The target was the circadian clock protein KaiB from Actinomycetes, or possibly one domain of it.

Target sequence: MTDYAFRLFVAGQSERSSAAESNLRALAETRLPGGYEMEVVDVVDRPGLAEEQRILATPTVVRLRPLPQLRVVGDLSDPPRVANALDLPGESQEFREEKEAGGA

Starting minibinder, 75 residues: SKKAKRAIRKIYFKMVPLIGDDPEKLEKVKETFLKEFRKMGLPEEFIKKAEKAFDKSIKALKNNEEFKIEELEEN

A model of the two together, with the target as the first chain:
């Protein structure tokens, strides 16, 4: 079980929905390398789930874990803003960790 | 109540095809939801929270800006 889980709600194949999916995936790979789950849900296909999550617009991403749940509306094209709104850990430090003792 | 939850769900299912990224359609969806909520006699605080959530979503879509929406609290 990963520490982070996202559900992206979309309505059909809109430009914004496609962009949101790509942007979310890229952001999660950067901030959460190897440690997230992602599900894309079309609100027309699963209106009960969308209703339970009170989805009022698409695209909307819900961070299901960790609690509390957080959500962002939009195509997620501003990675720093989205990461802050979803309370994601700081930028991946695979290339920058402030610690250099391990390598050299 | 259970009857209120079922009624809200029924209204939501009717409106689902209009929920999307079109701000003009979402304005109409908003008006329909709020009208039905008032008919049901839901608390004004709930109606105001719903209106605010719609307005935030519509504004985000109009301006192409990401917008955080807090989970609605249950009192």
């Amino acid at each position: 079980m990963t520490d982070y889980a996202f559900r992206l709600f979309v309505a059909g194949q809109s430009e914004r929905s496609s962009a949101a999916e790509s942007n979310l995936r890229a952001l999660a790979e950067t901030r959460l390398p190897g440690g997230y789950e992602m599900e894309v849900v079309d609100v027309v296909d699963r209106p009960g789930l969308a209703e339970e999550q009170r989805i009022l617009a698409t695209p909307t991403v819900v961070r299901l874990r960790p609690l509390p749940q957080l959500r962002v509306v939009g195509d997620l094209s501003d990675p720093p803003r989205v990461a802050n709104a979803l309370d994601l850990p700081g930028e991946s430090q695979e290339f920058r960790e402030e610690k250099e003792a391990g390598g050299a | 109540s259970k009857k209120a939850k079922r009624a809200i769900r029924k209204i939501y299912f009717k409106m689902v095809p209009l929920i999307g990224d079109d701000p003009e359609k979402l304005e109409k969806v908003k008006e329909t939801f709020l009208k039905e909520f008032r008919k049901m006699g839901l608390p004004e605080e709930f109606i105001k929270k719903a209106e605010k959530a719609f307005d935030k979503s519509i504004k985000a879509l109009k301006n192409n800006e990401e917008f955080k929406i807090e989970e609605l609290e249950e009192n």

The site on KaiB included a largely nonpolar surface formed by V43, V44, P47, L56 and A57, with charged residues at R16, E51 and R54. It also took in a strand from L70 to V73, the following loop, and a helix bearing R81, V82 and A85. All structures and outcomes came from comparing computed models, not from measurements. Each round changed the incumbent, the best binder so far.

## Round 1: V16->A + E66->L

V16, in the binder's first helix, lay against target V43, V44 and P47. Binder loop residue E66 touched target V72, L76 and V82 and hydrogen-bonded to the backbone of L76 and S77. The pair came out behind in the prediction. The variant could not be placed reliably on KaiB, so no contacts explained the result.

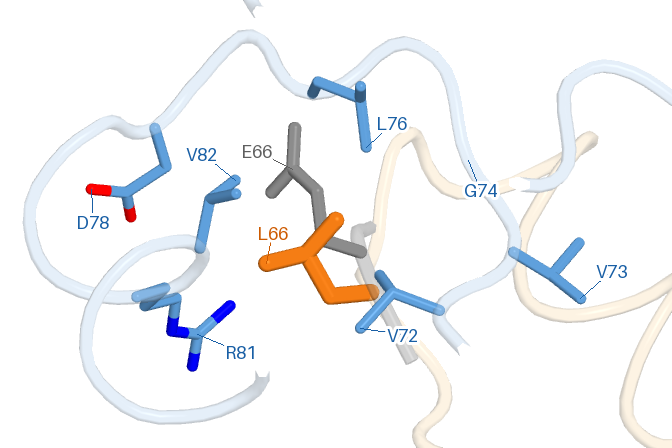
E66->L near target V72, L76 and V82, with the old side chain gray, the new one orange and target residues blue. Dashes in these pictures mark polar contacts in a single prediction; the description keeps to bonds found in a majority of the models.

## Round 2: Y12->W + L72->P

Y12, in the first helix, rested on target A50 and E51 and hydrogen-bonded to the I55 backbone, while L72, in the binder's tail, touched target R54. The modelled interaction became much weaker, and no dependable binding arrangement emerged. Either the missing tyrosine hydroxyl or proline's constraint on the backbone could have contributed.

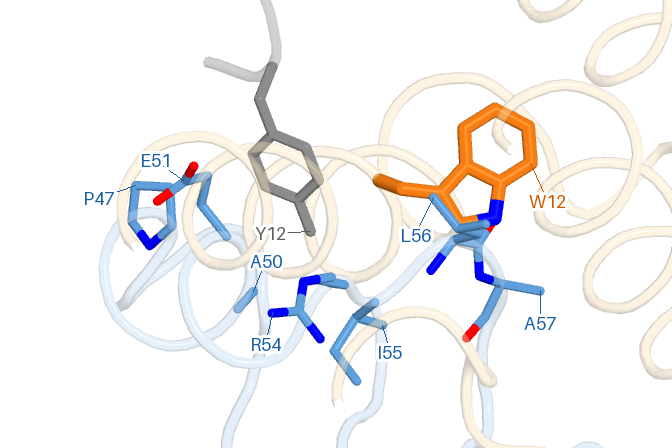
Y12->W, overlaid on the earlier design's pose, near target A50, E51 and I55.

## Round 3: L61->E

L61, in the binder's third helix, contacted target A57 and V73, and its backbone hydrogen-bonded to target R16. The change was predicted to impair binding severely. The binder's placement was uncertain, but pressing a carboxylate against nonpolar side chains was a plausible cost.

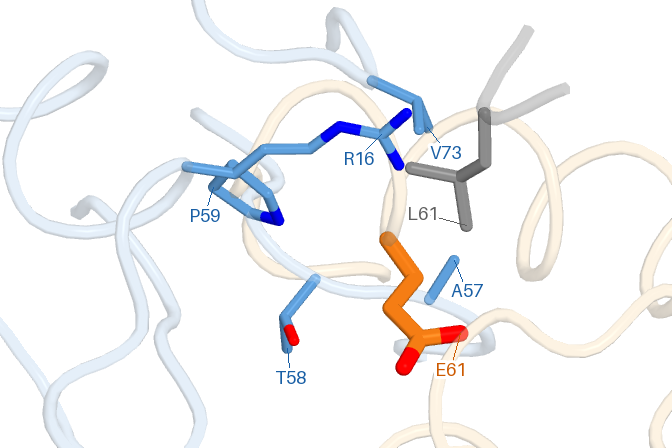
L61->E, overlaid on the earlier design's pose, near target R16, A57 and V73.

## Round 4: F67->V

F67, in the binder's tail, only grazed target R71, V72 and V73. The variant came out ahead in the prediction and became the incumbent. V67 formed a backbone-to-backbone hydrogen bond with target V73, perhaps because valine favors the extended shape needed to pair with a strand. Binder S57 replaced A60 against V73, and binder D21 gained a salt bridge to target R16.

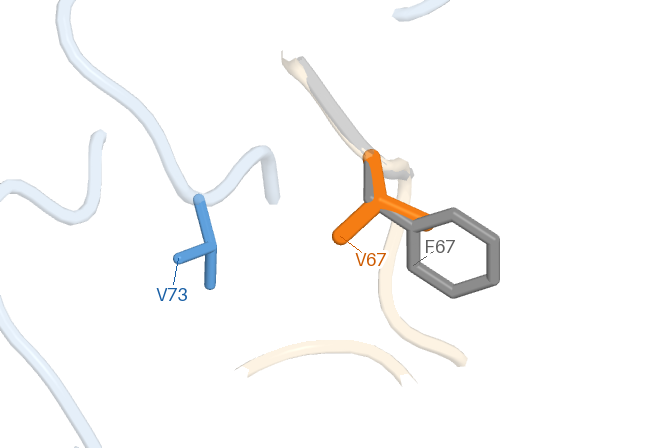
F67->V beside target V73.

## Round 5: L72->D

Binder L72 leaned on target R54 and hydrogen-bonded to it through its own backbone. With aspartate, the modelled interaction got weaker. D72 held no stable contact despite being opposite in charge to R54, suggesting that leucine's nonpolar bulk had helped seat the tail.

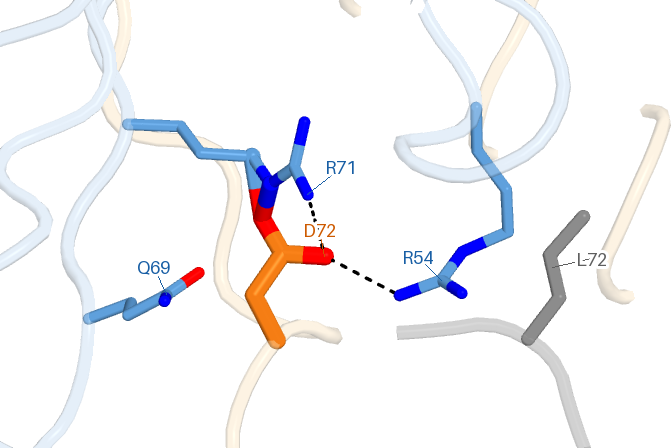
L72->D near target R54, Q69 and R71, with the old binder overlaid on the new pose.

## Round 6: F13->N + D21->Y

F13, in the first helix, covered target P47 and G48, and binder loop residue D21 formed a salt bridge with target R16. Together the changes were predicted to impair binding. N13 retained only P47. Y21 hydrogen-bonded to target R16 and S17, but the salt bridge disappeared, as did a backbone bond between binder G20 and target T58. These losses may have outweighed the new bonds.

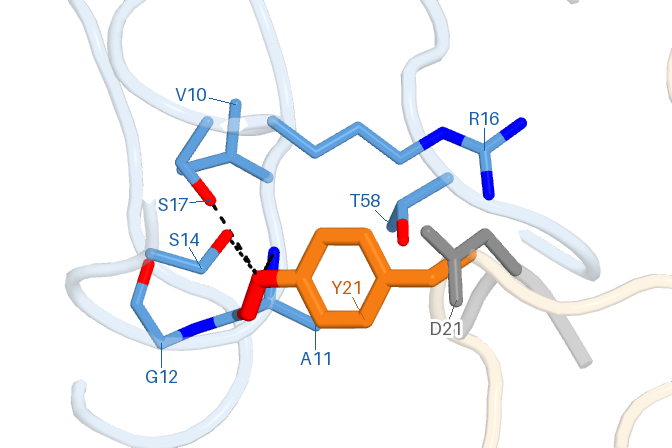
D21->Y near target R16, S17 and T58.

## Round 7: E66->V + K68->I

Binder E66 touched target V72, L76 and V82 and hydrogen-bonded to L76, S77 and R81, while binder K68 lay against target L70 and A85. This variant fell behind in the prediction. V66 contacted V72, R81 and V82 without the hydrogen bonds, and I68 hardly reached KaiB. The backbone bond from binder I69 to target R71 was also lost, hinting at looser strand pairing.

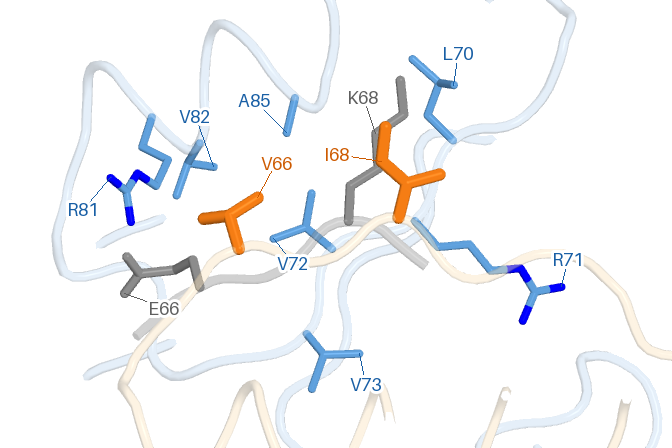
E66->V + K68->I near target L70, R71, V72, V82 and A85.

## Round 8: I8->F

I8, in the binder's first helix, made only glancing contact with target E51. The modelled interaction became much stronger, and the change joined V67 in the incumbent. F8 lay against target E51, R54 and L56, and binder F33 also reached L56. The larger ring probably filled space that isoleucine could not, covering the leucine and the nonpolar stems of the charged residues.

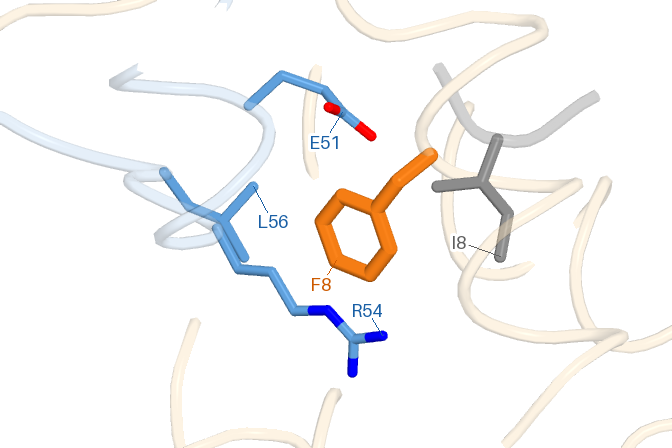
I8->F beside target E51, R54 and L56.

## Round 9: K5->R + E66->S

K5, in the first helix, brushed target E51 and R54. Binder E66 sat against target V72, L76 and V82, near the similarly charged D75 and D78. Predicted binding was essentially unchanged, and the incumbent stayed. S66 kept hydrogen bonds to target L76 and R81, while R5 lay near the positive R54. Relief of one repulsion may have been offset by another.

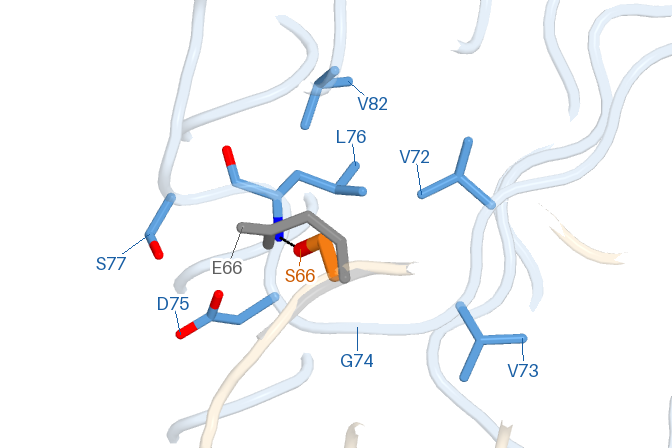
E66->S near target D75, L76 and S77.

## Round 10: V16->A

Binder V16, now changed alone, had rested on target V43 and V44. The variant came out far behind in the prediction. Alanine scarcely reached either valine, so it was probably too short to cover this hydrophobic patch.

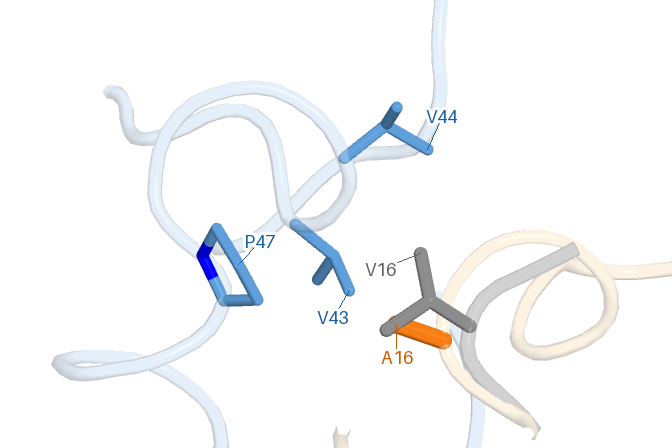
V16->A beside target V43, V44 and P47.

## Round 11: E66->P + L72->E

Binder E66 hydrogen-bonded to target L76, S77 and R81, and the backbone of binder L72 to target R54. The pair was predicted to impair binding greatly. P66 touched target D78, R81 and V82 but made none of those bonds, and E72 found no lasting partner. The latter echoed aspartate in round 5, although proline's share of the cost could not be separated.

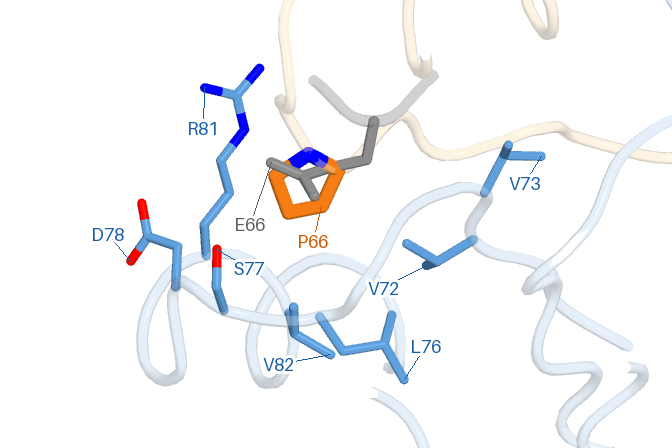
E66->P near target D78, R81 and V82.

## Round 12: S57->V

S57, in the binder's third helix, sat against target V73. The modelled interaction weakened. Although more hydrophobic, V57 only skimmed target A57 and V73, and binder L61 also lost its contact with V73. A branched side chain may have disturbed the close approach of this helix.

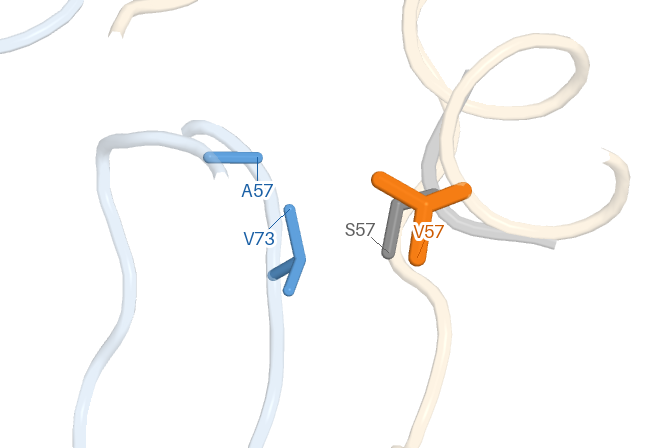
S57->V beside target A57 and V73.

## Round 13: L72->V

In the incumbent, the backbone of L72 hydrogen-bonded to target R54. Valine put the design far behind in the prediction. The bond vanished and V72 made only marginal contact with R54. Nonpolar character alone seemed insufficient, and leucine's length or shape probably helped position the backbone.

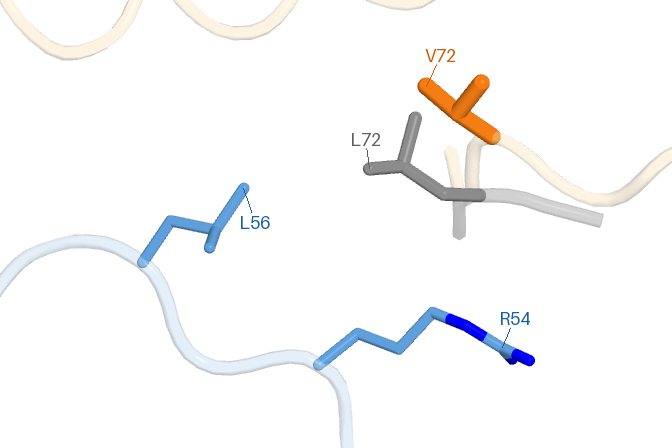
L72->V near target R54 and L56.

## Round 14: S57->F + E66->H

Binder S57 touched target V73, and binder E66 hydrogen-bonded to target L76, S77 and R81. The modelled interaction got far weaker. F57 spread across target L56, A57 and V73, while H66 kept the bond to L76 but not the others. Binder L72 also lost its bond to target R54. The added bulk may have shifted the binder, but neither change was tested alone.

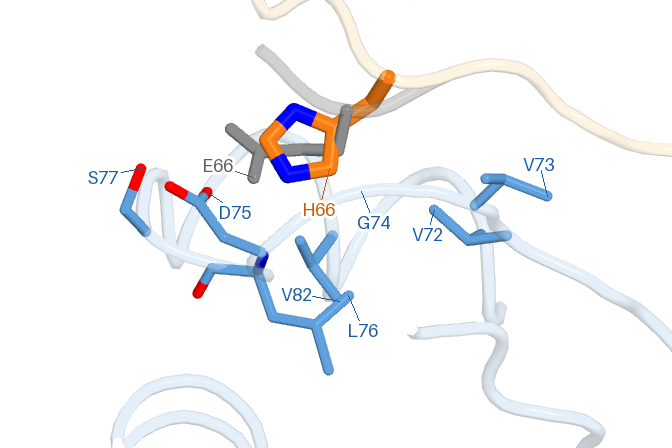
E66->H near target V72, G74, L76 and V82.

## Round 15: R9->N + E66->I

The backbone of R9, in the first helix, hydrogen-bonded to target E51. Binder E66 lay on target V72, L76 and V82, close to the acidic D75 and D78. The pair was predicted to improve binding, and both changes entered the incumbent. N9 preserved the E51 bond, while I66 contacted target V72, G74, L76, R81 and V82 and kept the backbone bond to R81. Isoleucine plausibly fitted this surface while removing charge repulsion, though a contribution from N9 could not be excluded.

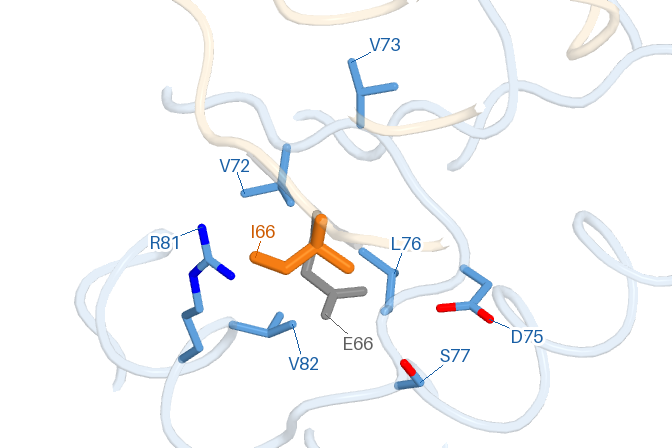
E66->I near target V72, L76, R81 and V82.

## Round 16: K68->T

K68, in the binder's tail, touched target A85. The variant came out about level in the prediction and was not carried forward. T68 made the same contact, suggesting that it required neither lysine's charge nor its length.

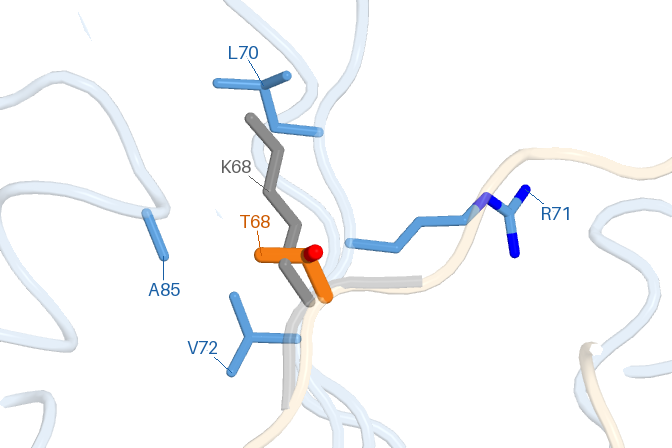
K68->T near target L70 and A85.

## Round 17: S57->V

This change was repeated on the newer incumbent, where S57 still met target V73. It was again predicted to impair binding. V57 made little contact, binder L61 no longer lay against target R16 or V73, and binder L26 left target A57. The repeat supported the inference that valine fitted poorly here.

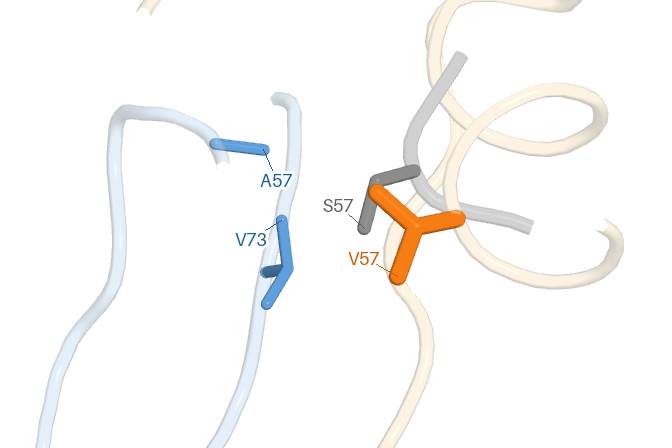
S57->V near target A57 and V73.

## What the predictions favored

The best design carried I8->F + R9->N + E66->I + F67->V and came out far ahead of the start in the prediction, with a confidently modelled interface.

Final sequence: SKKAKRAFNKIYFKMVPLIGDDPEKLEKVKETFLKEFRKMGLPEEFIKKAEKAFDKSIKALKNNEIVKIEELEEN

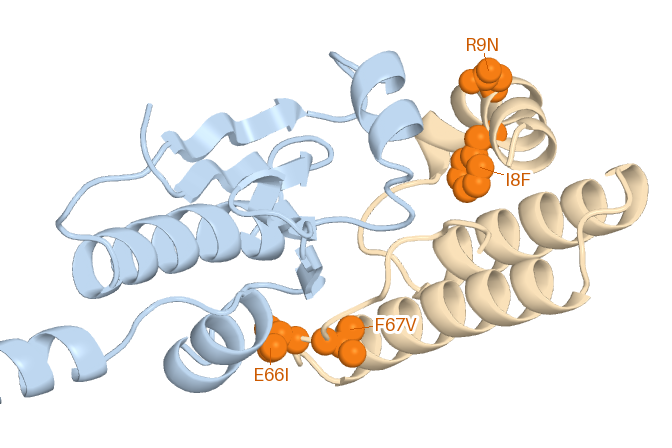
The final complex, with the target pale blue, the binder pale orange and side chains that differ from the start as orange spheres.

In the binder's first helix, the predictions favored an aromatic ring at position 8 against target E51, R54 and L56, and valine over alanine at 16 against target V43 and V44. The third helix did best with a small serine at 57 and a nonpolar leucine at 61, both on target V73. Binder Y12, F13 and D21 supplied a hydrogen bond to target I55, cover for P47 and a salt bridge to R16, respectively, although each was changed only as part of a pair.

In the tail, the models favored backbone pairing of binder V67 and I69 with target V73 and R71, and leucine at 72 beside target R54. Isoleucine at 66 appeared to suit target V72, L76 and V82, but that position was never varied alone, and pairs containing leucine or valine there fell behind. Position 68 accepted lysine or threonine. The predictions argued against acidic residues at binder positions 61 and 72, shorter side chains at 16 and 72, and valine, or possibly anything bulkier, at 57.